Mutating a minibinder against a DinB family protein

The target is a DinB family protein from Bacilli: MQTFFRYNWMVREEWYKWCEDLTEEELLKPRVGGVGGILKTLFHIADVEWSWIMVMQGKPDFQEDFAGFSSLEKVRELDARFRPEVESFVLNWNEGLERKIFTDTQKDGSVVTDAWGEIMRHVIAHEIHHIGQLSVWAREAGKQPPSANVIGKGLMDSLPGSSIHAETTNAAGPPSPGC

The starting design is a 70-residue minibinder: MLEALRRAFPNRSEDFIQYRLRLVRANGDGELDQELIRKAKRSGHPLDDEEIEKLRAILRRAKAEREAAQ

In silico complex, binder last:
Amino acid sequence: MQTFFRYNWMVREEWYKWCEDLTEEELLKPRVGGVGGILKTLFHIADVEWSWIMVMQGKPDFQEDFAGFSSLEKVRELDARFRPEVESFVLNWNEGLERKIFTDTQKDGSVVTDAWGEIMRHVIAHEIHHIGQLSVWAREAGKQPPSANVIGKGLMDSLPGSSIHAETTNAAGPPSPGC
Amino acid sequence: MLEALRRAFPNRSEDFIQYRLRLVRANGDGELDQELIRKAKRSGHPLDDEEIEKLRAILRRAKAEREAAQ
């Protein structure tokens, strides 16, 4: 579960960098599908991640609209503001939280419940779904999208007890046989 | 209410329509407020301004019809 949050953060950063070459007009252009635009999708991804993690903990969700965040710099700054608390919650995740119940009492007094483990997987899958939409719009703009490949990101190198991770961090391709 | 939603959103999936039906029913006698809009957004059902306006119009009409039936 935590490794898919790390994957999503790595890919999201690649998409922020990919967006640096776009004009404001291209970033804001209305597009078919999803939430309807490239920058708006990146904002929505950050908002949904933050807001679910906050409401699971009984804290307010994000209260502001996309209109106040209509530049790449503002969306990246917002995500950077969210990240310390989001990352802490994800890193402190344990198996005991998987079946913990989130409760939402409706205005009519009825109760909707969700397992915390399912909400966290919704946050993971929600971003992956939206990244797929970004890939379609990248090709419509005539540009190669960032790779969505999970394999080769080094996600297992950070597991507890892995001394190899510290020495083989490897965007650079370590010379090990069998890699 | 279901027919009003289908007329307002004629090219949308059944999942789209049924979630919005649940949303307006769960609203009780109140108007569609920002808390419910944000909840829909994080639950995979983001609402744009046009959809919000259509839902509010449906709620206002339903309220007027209930009051006229008294």

The site combines a helical surface (target H44, D47, W52, V55 and H122), loops bearing target V35 and D61, and a strand-and-loop stretch from target F102 to D114. The binder meets it mainly through helix 3, which carries R38, K39, K41 and R42. Below, residues belong to the binder unless marked as the target's. All structures and binding outcomes are computed predictions, not measurements.

In helix 3, L36 has no steady target contact and S43 grazes target W52 and H122. Would L36E+S43R hurt how the starting design sticks to the target? No, it is predicted to help, and this variant becomes the current lead. R43 rests against target W52 and forms salt bridges with target D104 and D114. E36 only brushes target Q106 and K107, but N27 and D29 now engage that lysine. Arginine plausibly suits an aromatic surface bordered by acids, though neither mutation is tested alone.

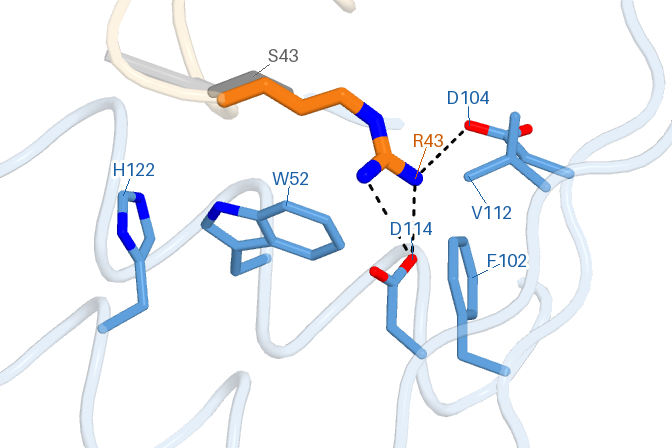
S43R beside target W52, D104 and D114, with the old side chain gray, the new one orange and target residues blue. Here and below, any dashes link polar atoms that lie close in one sampled model; the text follows the consensus of the predictions, so the two can differ.

L23 in helix 2 has no stable target partner, while loop residue E31 makes a backbone hydrogen bond with target K107. Does L23M+E31I make the current lead stick better? No, predicted binding is far worse. M23 stays off the interface, I31 merely skims target G34, and the binder sits differently. Replacing an acid with a branched hydrophobic residue may unsettle the loop that meets the lysine.

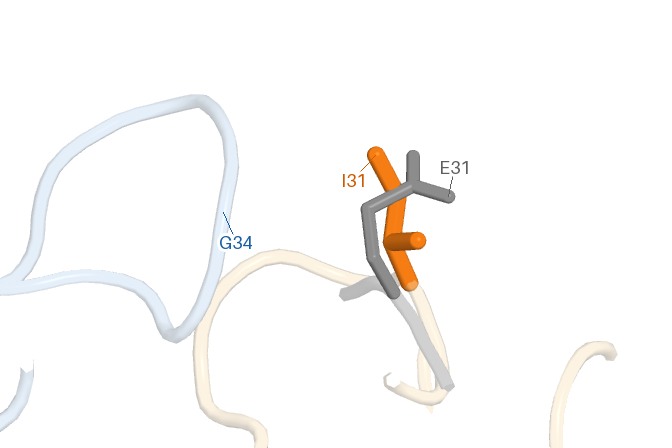
E31I near target G34, with the old binder laid onto the new pose.

R38 pairs with target D61 and hydrogen-bonds to target Q63, while R43 bridges target D104 and D114. Does R38L+R43V bind more tightly or more loosely than the current lead? Far more loosely, the prediction says. L38 still touches target D61 and V43 target W52, but their polar bonds are gone and the binder shifts. Short hydrophobic side chains probably serve these acidic patches poorly.

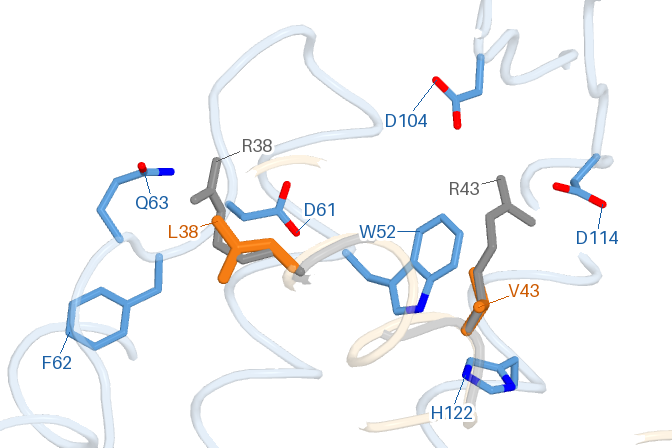
R38L+R43V with target W52, D61, Q63, D104 and D114.

A26 in helix 2 lightly touches target Q106, K107 and D108, and I37 in helix 3 makes no lasting contact. Would A26S+I37L hurt binding? Yes, it is predicted to hurt. S26 gains a backbone hydrogen bond with target K107, but N27 loses its hold on that lysine and D29 loses its salt bridge there. The exchange may be a poor one, or L37 may alter the binder's own packing.

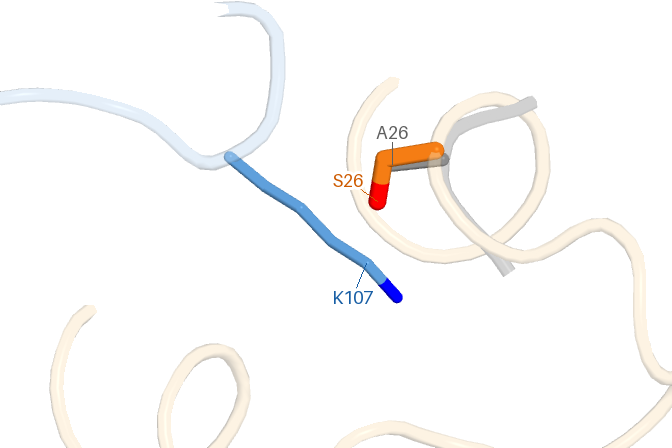
A26S beside target K107, with the old binder laid onto the new pose.

R20 in helix 2 has no steady target contact, and loop residue P46 lies against target V35 and H44. Does R20F+P46D make the binder stick better? Yes, predicted binding improves, and the current lead now carries these mutations along with L36E+S43R. D46 keeps the contact with target V35 and hydrogen-bonds to target H44, which a proline side chain cannot do. Elsewhere, E36 gains a salt bridge with target K107 as N27 lets go. The bond to histidine is a plausible cause, although F20 could help indirectly from outside the interface.

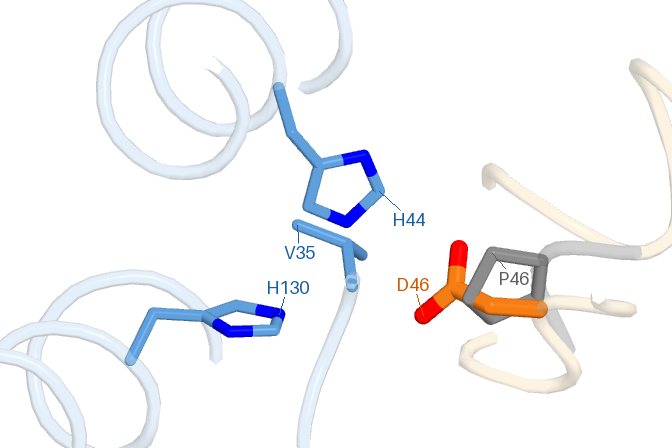
P46D with target V35, H44 and H130.

A26 now nestles against target Q106 and D108, bonding backbone to backbone with the latter, and R38 pairs with target D61. Is A26Y+R38H a tighter or looser binder than the current lead? It is expected to be much looser. Y26 keeps only its packing against target D108. H38 reaches target Q63 and the backbone of target F62 but gives up the salt bridge. Both added bulk at 26 and lost charge at 38 may contribute.

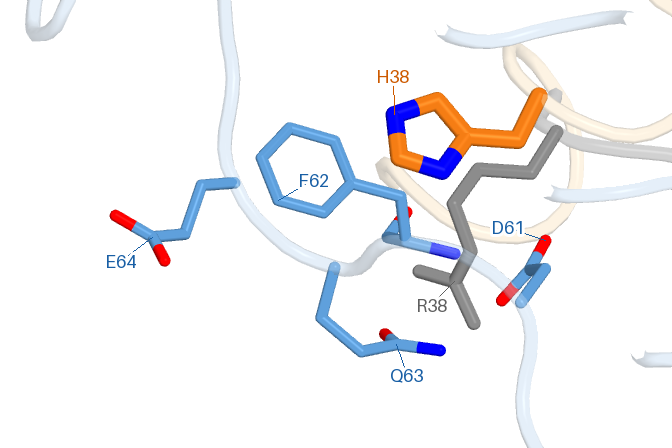
R38H with target D61, F62 and Q63.

K41 lies on target H44 and pairs with target D47. R42 fits against target S51, W52 and V55 and pairs with target D61. Would K41Y+R42Y weaken binding? Yes, the predicted loss is large. The tyrosines keep much of the packing, and Y42 hydrogen-bonds to target D61, but the salt bridges disappear. Neutral rings seem poor substitutes for positive charges beside these acids.

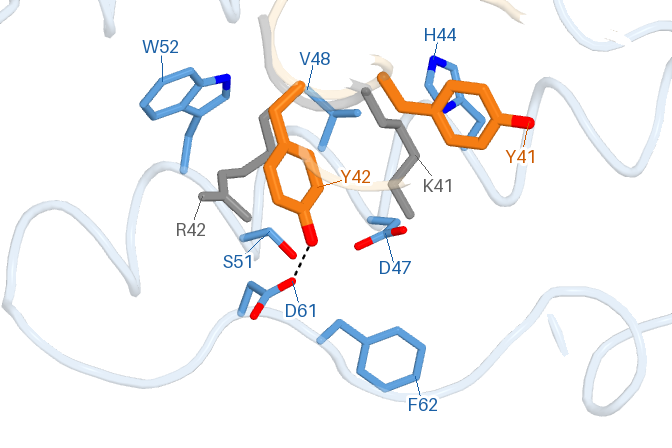
K41Y+R42Y with target H44, D47, S51, W52 and D61.

Loop residue D33 forms a salt bridge with target K107, as R42 does with target D61. Does D33E+R42H improve the binder's grip? No, modelled binding gets worse. E33 preserves its bridge. H42 stays against target S51 and W52, but leaves target V55 and offers target D61 a hydrogen bond in place of a charge pair. The shorter, mostly neutral histidine is therefore the likelier cause.

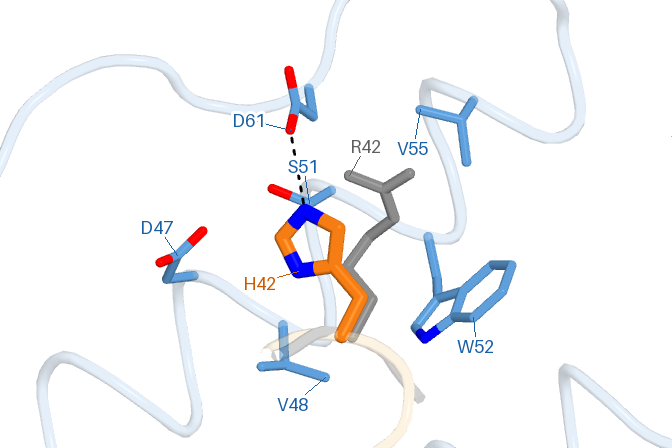
R42H with target S51, W52, V55 and D61.

R38 and K41 pair with target D61 and D47, respectively. Does R38Y+K41S hold the target more tightly or more loosely? Much more loosely, by prediction. Y38 leans on target Q63 instead, and S41 only grazes target H44, V48 and H126. Helix 3 probably suffers from losing the charge and reach that tie it to those acids.

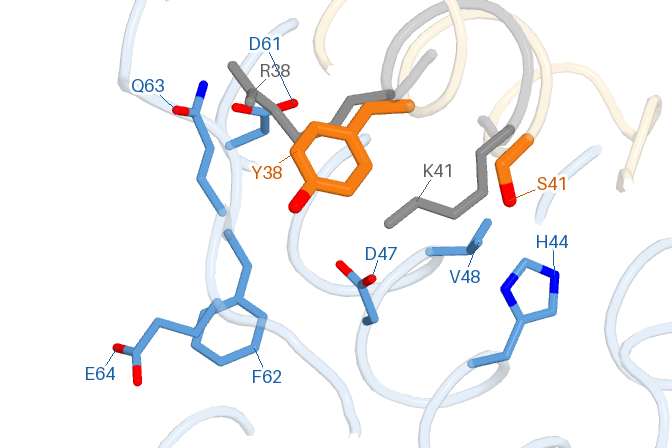
R38Y+K41S with target H44, D47, D61 and Q63.

R25 in helix 2 just brushes target D108, while R38 rests against target D61 in a salt bridge. Would R25K+R38K hurt binding? Yes, it is expected to. K25 remains peripheral, while K38 turns from target D61 to pair with target D65, also contacting target F62 and Q63. Charge is conserved, so arginine's length and broad guanidinium tip may matter at 38.

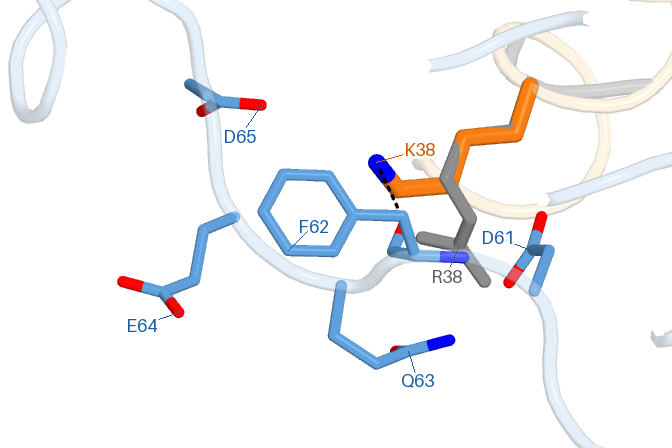
R38K with target D61, F62, Q63 and D65.

A26 shares a backbone hydrogen bond with target D108, and K41 engages target H44 and D47. Does A26Q+K41R make the binder stick better? No, computed binding is far worse. Q26 hydrogen-bonds to target S110 but loses the backbone bond. R41 barely reaches target H44 and V48 and no longer pairs with target D47. Here too, fit seems to count as well as charge.

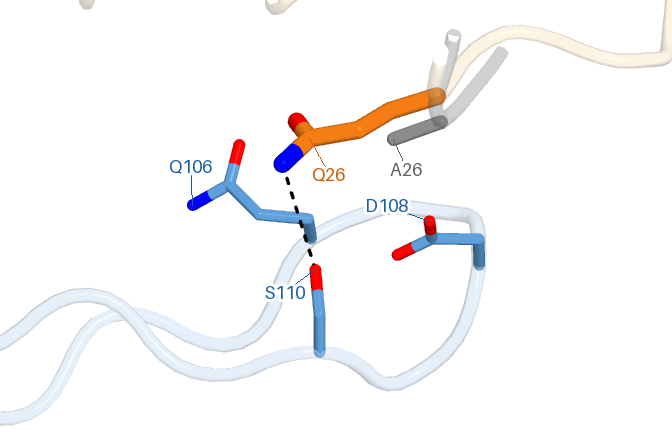
A26Q with target Q106, D108 and S110.

D33 and E36 each form a salt bridge with target K107. Does D33Q+E36Q bind more tightly or more loosely than the current lead? More loosely, according to the prediction. The glutamines hardly touch the lysine, and A26 loses its backbone bond to target D108, although D46 gains a hydrogen bond to target H130. Since glutamine is polar but neutral, negative charge likely helps hold this target loop.

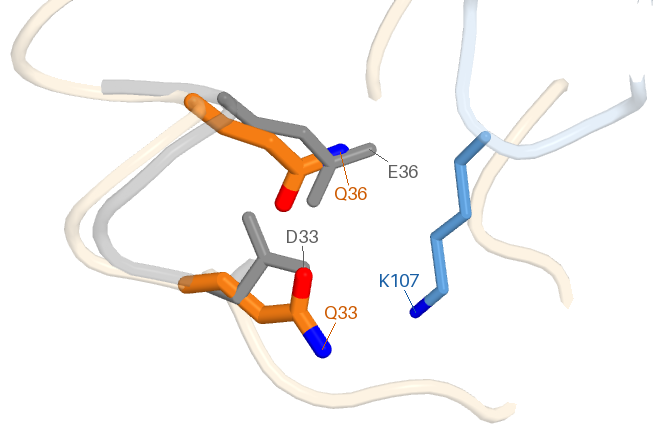
D33Q+E36Q around target K107.

N27 in helix 2 skims target K107, and loop residue D29 pairs with it. Would N27K+D29R harm binding? Yes, it is predicted to do so severely. K27 finds no steady partner, and R29 lies against the lysine without a salt bridge. A26 again loses its backbone bond. The added positive charges probably repel target K107.

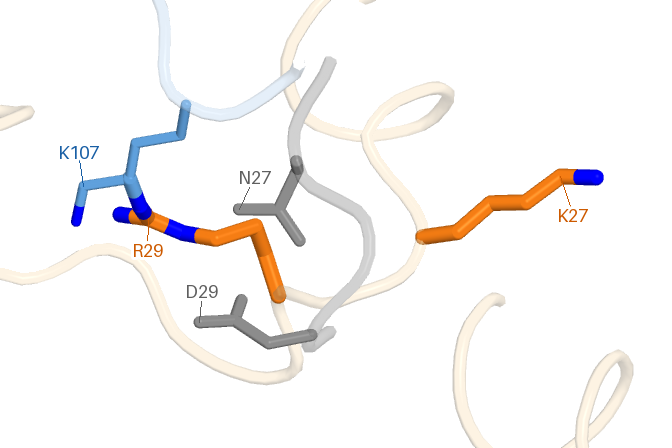
N27K+D29R around target K107.

R22 in helix 2 rests on target V112, while R42 spans target S51, W52, V55 and D61. Does R22N+R42Y strengthen binding? No, predicted binding falls sharply. The binder cannot be placed reliably, so no new contacts explain the result. It agrees with the earlier loss involving R42Y, though N22 may share responsibility.

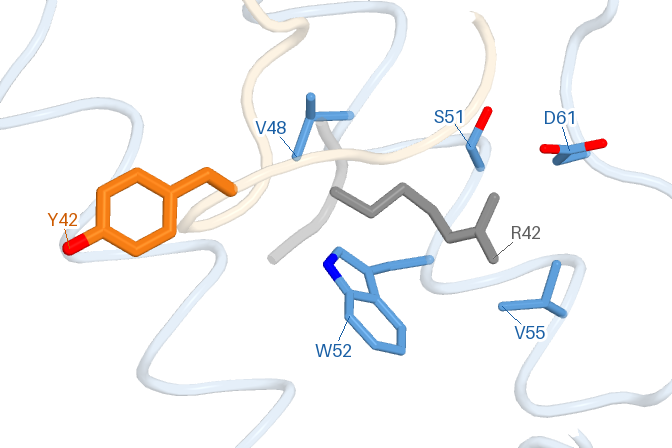
R42Y near target S51, W52, V55 and D61, with the variant laid onto the earlier design's pose.

R42 and R43 both lie against target W52, the former pairing with target D61 and the latter with target D104 and D114. Is R42F+R43I tighter or looser than the current lead? Far looser, as modelled. Its position on the target is too uncertain to read contacts from. Neither new side chain can form a salt bridge, which suggests that hydrophobic bulk alone is insufficient here.

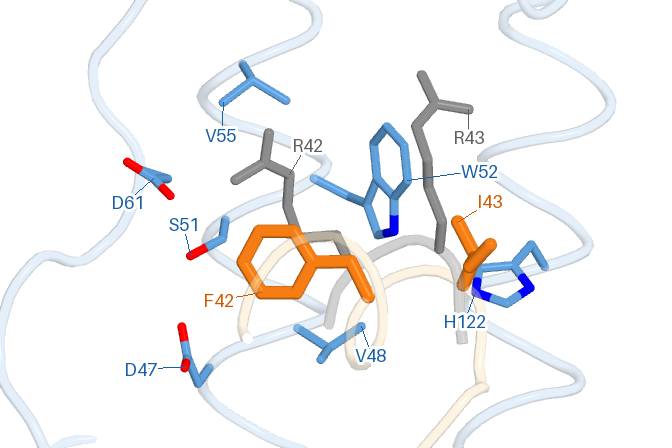
R42F+R43I near target W52, D61 and H122, with the variant laid onto the earlier design's pose.

R22 touches target V112, and K39 bonds to target D104 and the backbone of target T105. Would R22E+K39R hurt binding? No, the prediction shows no real effect. E22 leaves the interface, while R39 keeps the lysine's bonds and adds packing against target Q106. The contact at 22 may be dispensable, or the gain at 39 may offset its loss. Neither mutation is carried forward.

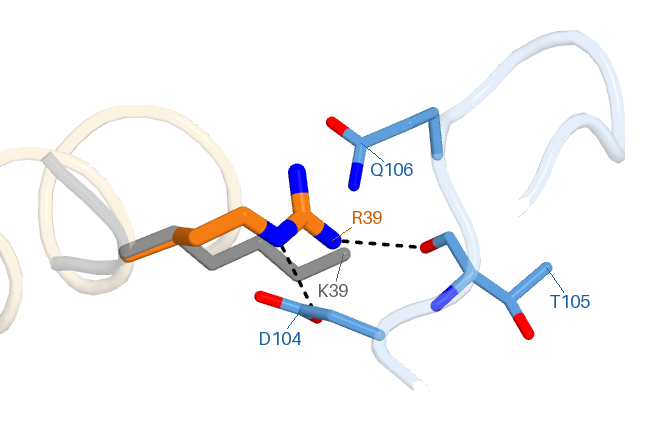
K39R with target D104, T105 and Q106.

E36 pairs with target K107, and the binder's loop residue G44 grazes target H122. Does E36M+G44N make the binder stick better? No, binding is expected to be much worse. N44 meets target H126, but M36 has no stable contact, and D29 and E31 also release target K107. Losing that network is a likely cause, and replacing a flexible glycine may add strain.

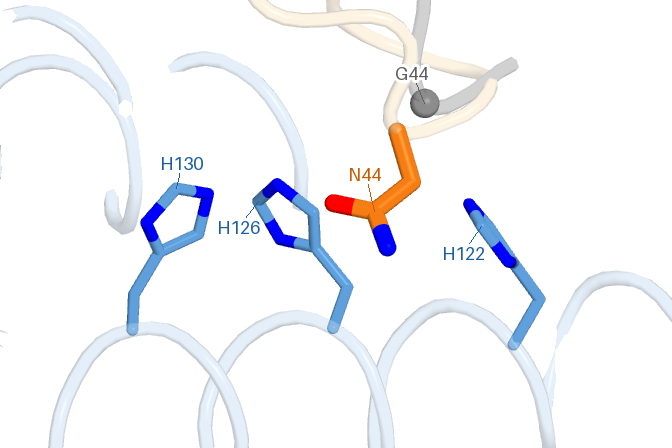
G44N with target H122, H126 and H130.

A26 sits against target Q106 and D108, while R43 covers target W52 and bridges target D104 and D114. Does A26S+R43Y bind more tightly or more loosely? Neither; it is predicted to bind about as well, and the current lead stays. S26 preserves the backbone bond to target D108. Y43 lies on target W52 and hydrogen-bonds to target D114, so a large side chain with a polar tip may stand in for arginine here.

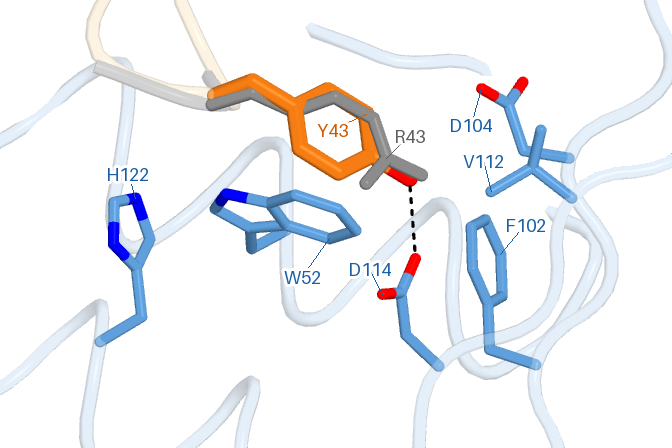
R43Y with target W52, D104 and D114.

The best design overall carries R20F+L36E+S43R+P46D and is predicted to bind far better than the start, with a confidently modelled interface: MLEALRRAFPNRSEDFIQYFLRLVRANGDGELDQEEIRKAKRRGHDLDDEEIEKLRAILRRAKAEREAAQ

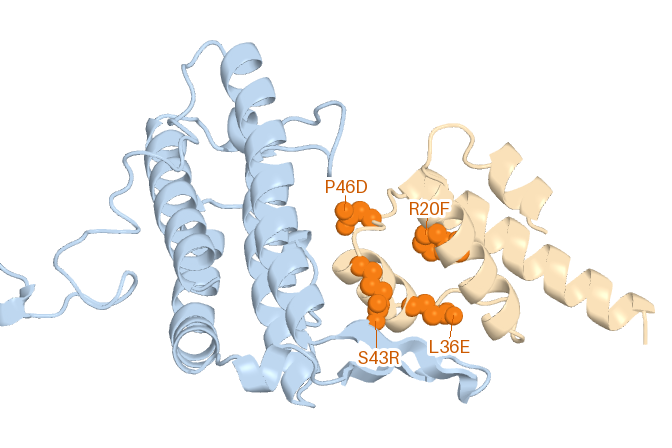
The whole final complex, with the target pale blue, the binder pale orange and side chains that differ from the start as orange spheres.

For this target, the predictions favor a positively charged face on helix 3: R38 and R42 toward target D61, K41 toward target D47, and lysine or arginine at 39 toward target D104. Position 43 appears to need a large side chain that covers target W52 and offers a polar tip to target D114, as arginine and tyrosine do. Around this core, they favor acids at 29, 33 and 36 for target K107, an undisturbed loop at E31, a small residue at 26 beside target D108, and aspartate at 46 beside target H44.

The predictions argue against neutral replacements at 38, 41 and 42, and even against exchanging lysine and arginine at 38 or 41. They also disfavor branched hydrophobic residues at 31 or 43, bulk at 26, and removing or reversing the negative charge around target K107. Because every variant changes a pair of residues, each preference at a single position remains an inference.